The binder covers a largely helical surface of a DUF4844 domain-containing protein from Bacteroidota, where lysines and small polar residues lie beside an isoleucine and a phenylalanine. It is an 80-residue minibinder that meets this surface with three strands, a loop and part of a helix. All structures and binding outcomes described here are computed, not measured.

Target sequence: MKTISILYFVLFNLSIFSCAQEKTINKDSQKMFTEFTQKDKFNKDESLFYPGLEDKNIQSNLTKEINKLAKTFESIQSSKNPSSDFYLKAIESSLKTIEKYDLDTENRTRVANYIEELMDIVELESSNGLLNNYVYGFDPTKK

Starting binder sequence: MDLKELAERVKEIADKLGVKVTIEIHEGGYITVFAENSGPVTIDEDDLKDNAPDPKSEEDIEKRVEAVLKKVEELLKKSQ

Structure prediction before any mutation:
């Protein structure tokens, strides 16, 4: 038992980076979600020449919807059976809610960029065309 | 309002509709409802309080809860 633990400790130091990274990644994900939800959104950004949203009610409602999507992402990540399908359906539902604000292309792109930040937190590699279709209005699928 | 009570009311709706759901209650003051075909739905404090005329009134809060539960019911119906 102790001899195996010592040998496992030496080999485990090489694997401990992986185990510690997994635990750190979980703590980092919680921190990333917290930082994401605390971040002001759609404010003027002179470094990007972005004027910000003029309608403060739209800005507030969009921020609430995007932050609710972050909560949904965190719930999926911590669930027993996380799946890409749950993330994609959550994105689709949030985008349908946001469509009523009739945003211009610059602001639709900013919404998509916020959602890509959430995708990065949970390591979702593709929105399966949802974000591109939202920003550009192009349907890549034929019926 | 008690998140456990909210979750129980969602479960009753799902059972009446014959929709299988899993409900997670989170310490941050929200619940997330997992239904297979409708995708996950989160109900948070903003859903329960932002549009109430008096957020401290229990009657206004109950009306908001009923409105949220109706939205959840419609989403669960679409998952069928």

In the starting model, binder F34 and P40 rest on target I76 and F86, while binder H26, T32 and T42 hydrogen-bond to target S75 or T72. Binder D44, D47 and D50 form salt bridges with target K71, K68 and K64, respectively. Every substitution is in the binder, and each design is made from and compared with the running best, initially the starting binder.

## Design 1: E24V

Binder E24, in the first strand, lies against target S79. Applied to this binder, E24V is predicted to be detrimental to binding. The valine makes no stable contact and the pose shifts, with packing lost between binder F34 and target F86 and between binder D50 and target K64. The shorter side chain may fail to reach the target in this setting.

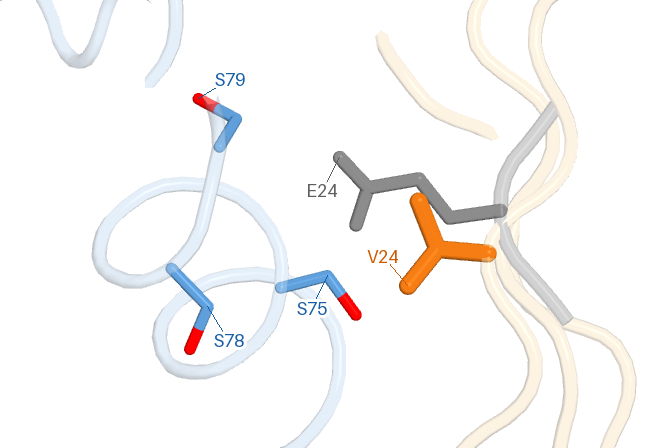
E24V near target S75, S78 and S79, with the old side chain gray, the new one orange and target residues blue. Dashes in these pictures mark polar contacts in a single prediction; only those that persist from model to model count as bonds in the text.

## Design 2: E24V+A52S

The same replacement of E24, which touches target S79, is paired with A52S at a loop position without stable target contact. Against the running best, predicted binding is a tie. Neither new residue engages the target, the pose shifts, and binder D50 loses its packing and salt bridge with target K64. A52S appears to offset the cost of E24V, although the contacts do not show how.

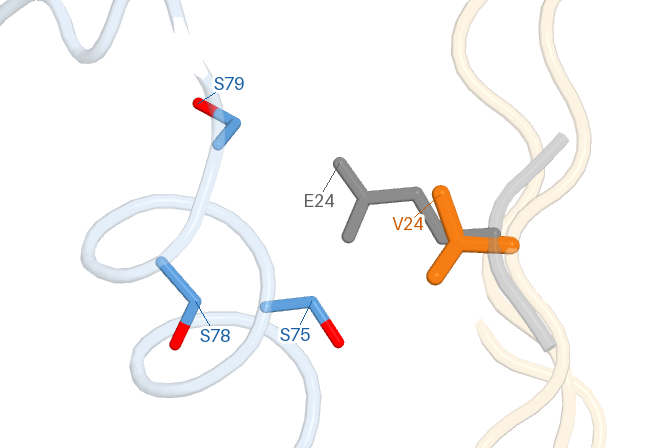
E24V with target S75, S78 and S79.

## Design 3: D60G

Binder D60 sits in the third helix and has no lasting contact with the target. Predicted binding with D60G worsens sharply, and the binder can no longer be placed reliably. Glycine favors helices poorly, so the substitution may weaken the binder's own fold.

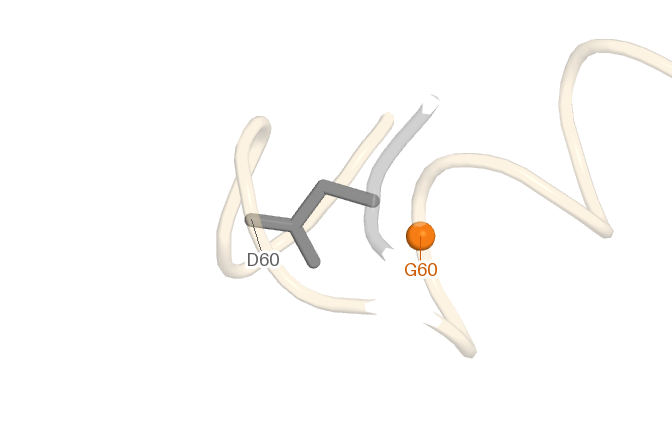
D60G, with no target residue near enough to show.

## Design 4: S38E

Binder loop residue S38 only grazes target K89. S38E is predicted to be harmful to binding. The glutamate brushes target F86 and K89 without forming a salt bridge, the pose moves, and binder D50 stops packing against target K64. A nearby opposite charge seems insufficient to reward the larger side chain.

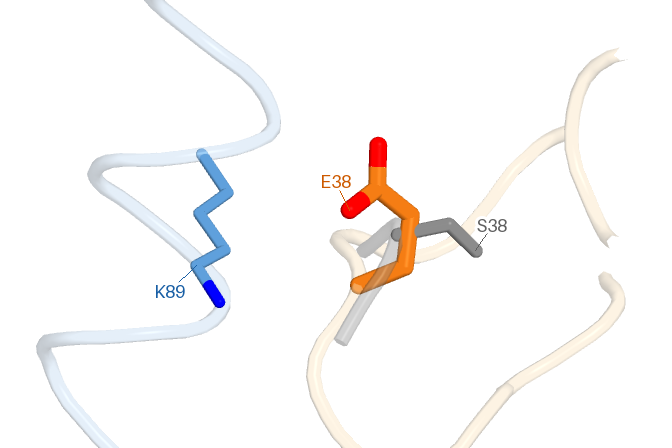
S38E near target K89, with the old binder superimposed on the new pose.

## Design 5: P40S

Binder P40, in a loop, nestles against target T72, I76 and F86. Comparing P40S with the running best gives a large predicted advantage to the running best. No dependable binding pose emerges. A small polar serine probably supplies neither the nonpolar surface nor the backbone restraint of the proline ring.

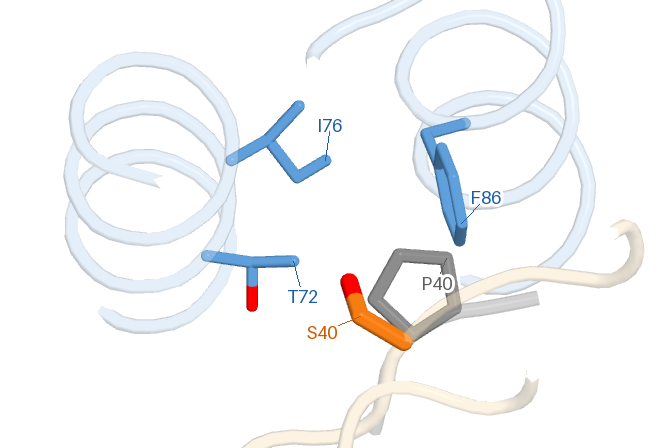
P40S with target T72, I76 and F86.

## Design 6: N37Q+S38Y

Binder loop residues N37 and S38 both make marginal contact with target K89. Modelled binding with N37Q+S38Y worsens. The larger side chains still only skim that lysine, and binder D50 loses its packing on target K64. The added bulk appears to gain nothing, though the effects of the two substitutions cannot be separated.

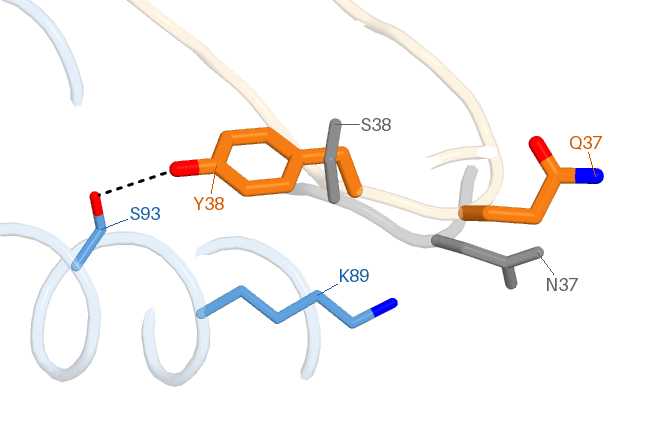
N37Q+S38Y with target K89 and S93.

## Design 7: D44G

Binder D44, in the third strand, leans on target K68 and forms a salt bridge with target K71. D44G is predicted to be strongly detrimental to binding, leaving the binder's placement uncertain. Glycine removes the charge and is a poor strand former, and either effect could account for the loss.

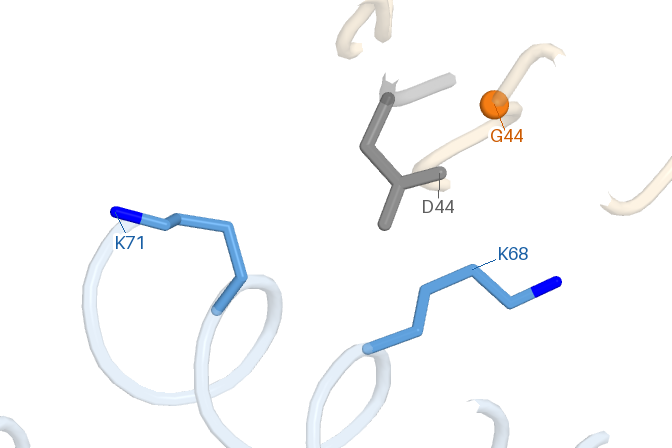
D44G with target K68 and K71.

## Design 8: T22E+E24V

In the binder's first strand, T22 has no stable target contact and E24 touches target S79. For T22E+E24V versus the running best, the predicted advantage goes to the variant, which becomes the running best.

Binder E22 lies along target K80 and hydrogen-bonds to its backbone, while V24 settles on target S75. Binder H26 loses its contacts with target S75, and D50 its packing on target K64. Since E24V alone is unfavorable, the gain appears to depend on E22, perhaps because it anchors the strand where valine can reach the target.

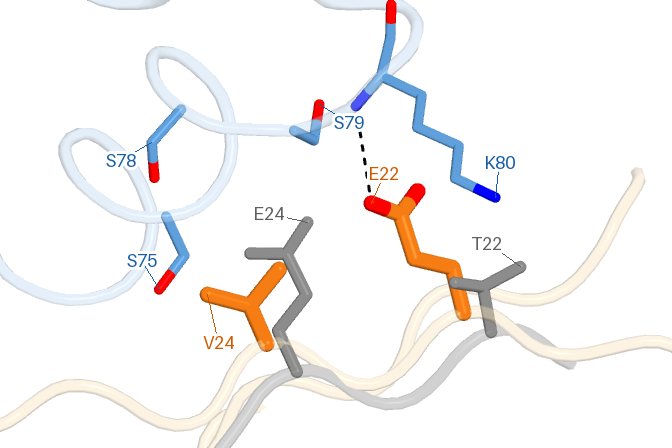
T22E+E24V with target S75, S78, S79 and K80.

## Design 9: E22W

Binder E22 holds target K80 through packing and a backbone hydrogen bond. Computed binding with E22W worsens. The tryptophan rests on target F86 instead, and binder F34 loses contact with target S79. Its side chain cannot accept a hydrogen bond as glutamate does, and the aromatic contact apparently does not compensate.

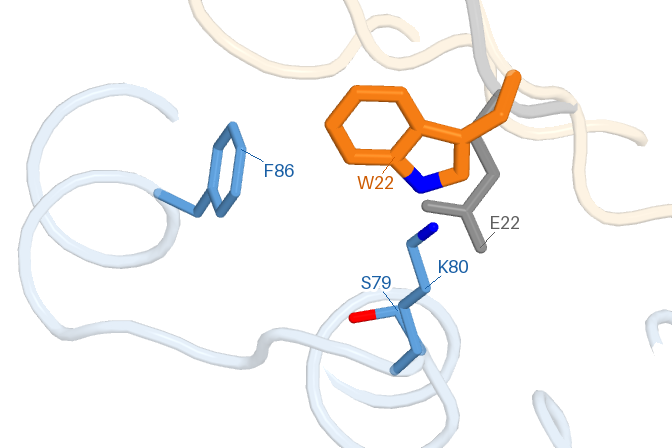
E22W with target S79, K80 and F86.

## Design 10: E22H+F34N

Binder E22 engages target K80, and F34, in the second strand, spans target S75, I76, S79 and F86. Together, E22H+F34N are predicted to be highly detrimental to binding. The model finds no convincing arrangement of the complex. Losing the glutamate and putting a polar amide against nonpolar target residues could both contribute.

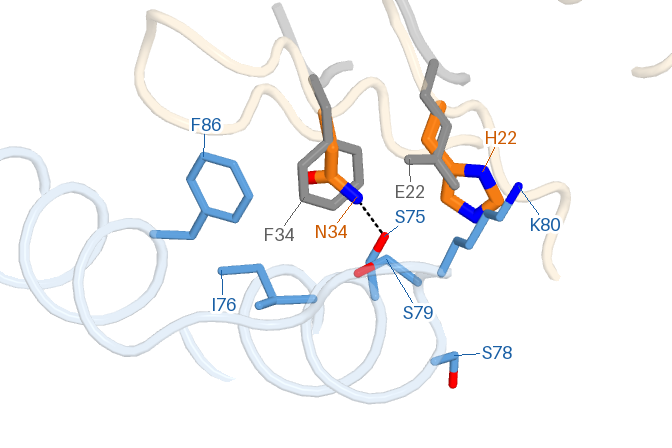
E22H+F34N with target S75, I76, S78, S79, K80 and F86.

## Design 11: F34D

Here binder F34, which covers target S75, I76, S79 and F86, is replaced alone. Between F34D and the running best, predicted binding favors the running best by a wide margin. The variant has no reliable pose. Burying a carboxylate against target I76 and F86 would strip it of water without offering a countercharge, a likely reason for the loss.

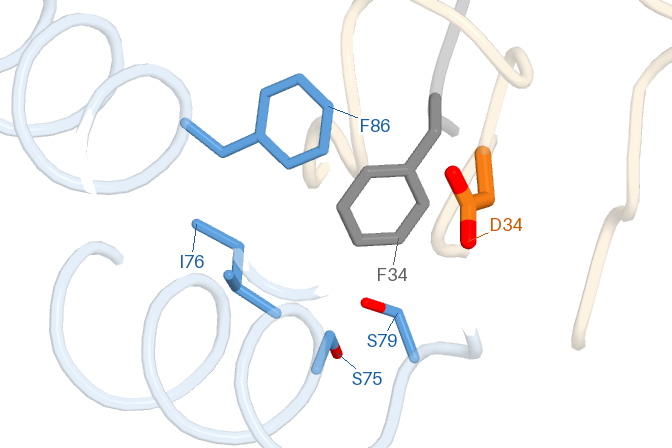
F34D with target S75, I76, S79 and F86.

## Design 12: F34L

F34L exchanges the aromatic ring lying on target S75, I76, S79 and F86 for a smaller aliphatic side chain. Predicted binding improves, and the substitution is carried forward.

The leucine retains only the contact with target F86, but binder P40 now also reaches target K89 and A90, and the backbone of binder T42 hydrogen-bonds to target K68. Leucine keeps the position nonpolar, and its smaller size may let the neighboring loop and strand sit closer.

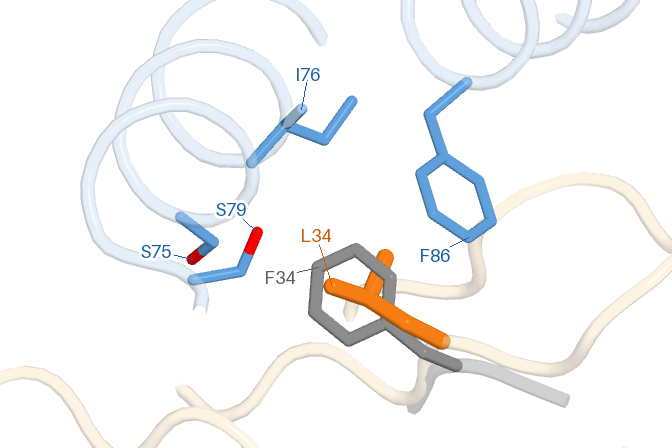
F34L with target S75, I76, S79 and F86.

## Design 13: L75M

Binder L75, in the third helix, makes no sustained target contact. L75M is predicted to be neutral for binding and is not retained. Methionine likewise stays off the target and is probably an adequate nonpolar replacement within the helix.

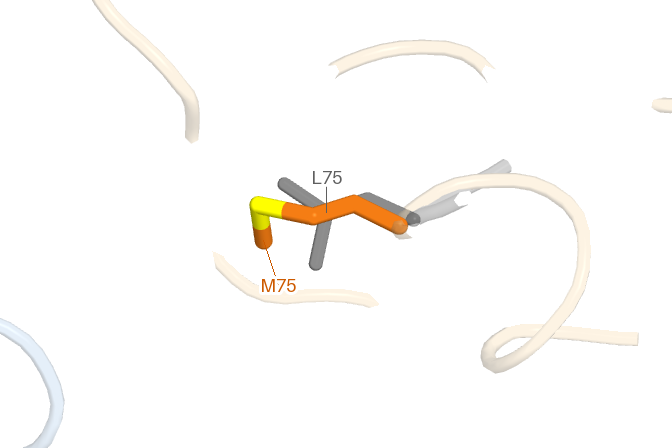
L75M, with no target residue close enough to appear.

## Design 14: S38A+N51S

Binder S38 lightly touches target F86 and K89, while N51, in the second helix, has no stable target partner. S38A+N51S ties with the running best in predicted binding, and neither is kept. Alanine preserves the same faint contacts and the new serine makes none, suggesting that the S38 hydroxyl contributes little.

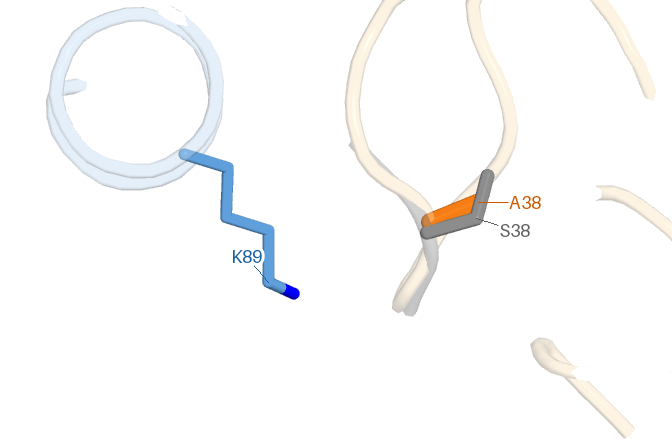
S38A with target K89.

## Design 15: P40H

Binder P40 now contacts target T72, I76, F86, K89 and A90. Modelled binding with P40H holds, and the running best keeps its proline. Histidine retains only target T72 and A90, but the backbone of binder N37 gains a hydrogen bond to target K89, and binder S38 settles against target D85 and F86. Unlike serine, histidine may be large enough to fill the site while the surrounding loop makes up the lost contacts.

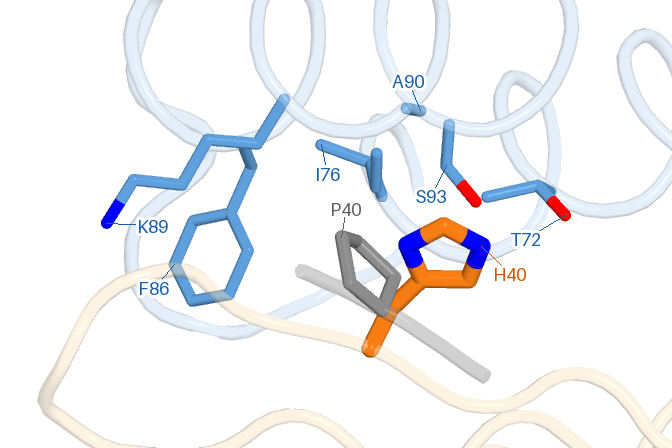
P40H with target T72, I76, F86, K89, A90 and S93.

## Design 16: V24E

Binder V24 rests on target S75 and S79 in the running best, and V24E restores the starting residue. The reversal is predicted to be detrimental to binding. Glutamate touches the same serines and the binder N37 backbone gains a hydrogen bond to target K89. However, binder H26 loses its hydrogen bond to target E74, and P40 its contact with target K89. With E22 present, a second nearby carboxylate may be repelled, which could explain why valine is preferred here but not in the starting binder.

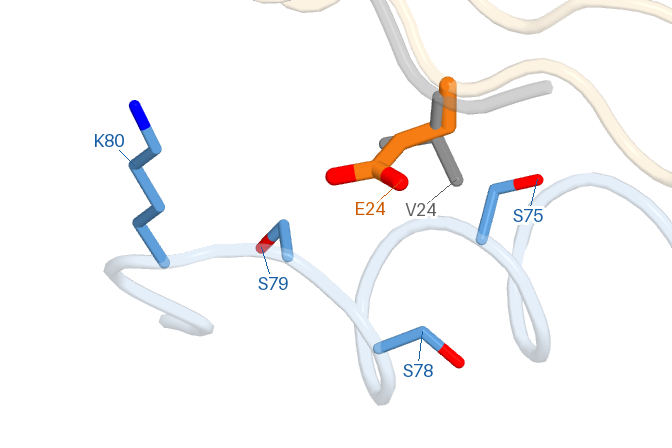
V24E with target S75, S78, S79 and K80.

## Design 17: D46V

Binder D46, in the second helix, now makes only glancing contact with target K64. Set against the running best, D46V has the predicted advantage and is carried forward. Valine has no persistent target contact, and target K68 loses both its hydrogen bond to the binder T42 backbone and its salt bridge with binder D47. The contacts do not explain this gain.

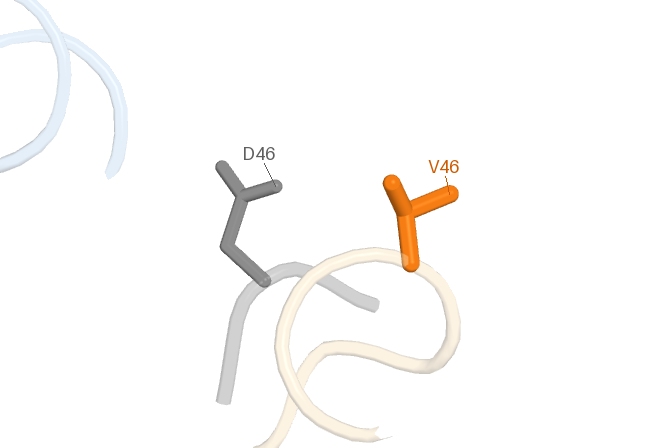
D46V, with the old binder superimposed on the new pose and no target residue near enough to draw.

## Design 18: K56Q

Binder K56 occupies a loop without steady contact with the target. Predicted binding with K56Q holds, leaving the running best unchanged. Glutamine does not engage the target either, so the charge here seems to matter little.

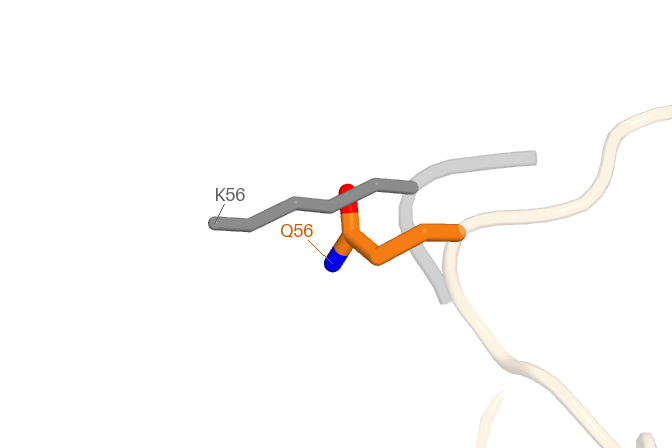
K56Q, with no target residue close enough to show.

## The overall best design

Design 17 is the overall best. It carries T22E+E24V+F34L+D46V, has a confidently modelled interface and is predicted to bind far better than the starting binder.

Final binder sequence: MDLKELAERVKEIADKLGVKVEIVIHEGGYITVLAENSGPVTIDEVDLKDNAPDPKSEEDIEKRVEAVLKKVEELLKKSQ

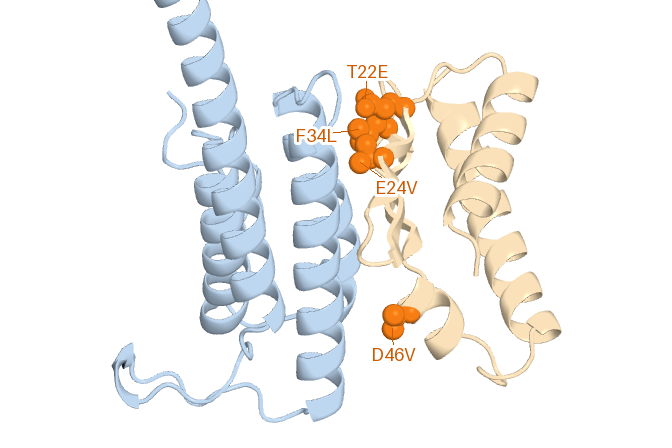
The final complex, with the target pale blue, the binder pale orange and side chains that differ from the start as orange spheres.

## What this target wants from a binder

The predictions favor nonpolar cover over target I76 and F86, supplied by binder positions 34 and 40. Leucine is preferred to phenylalanine at 34. Proline at 40 also reaches target T72, K89 and A90, and histidine is tolerated in its place. In the first strand, the favored pairing is glutamate at 22, bonded to the backbone of target K80, with valine at 24 over target S75 and S79.

Polar contacts complete the modelled interface. Binder D44 pairs with target K71, which argues for an acidic side chain there. Binder H26 and Y30 hydrogen-bond to target E74, T32 to target S75 and T42 to target T72, although these binder positions are untested. Valine is favored over aspartate at binder position 46, for reasons that remain unclear.

Within the binder, the predictions argue most strongly against aspartate at 34, serine at 40 and glycine at 44 or 60. They also disfavor tryptophan at 22, glutamate at 38, and valine at 24 as the sole change to the starting sequence.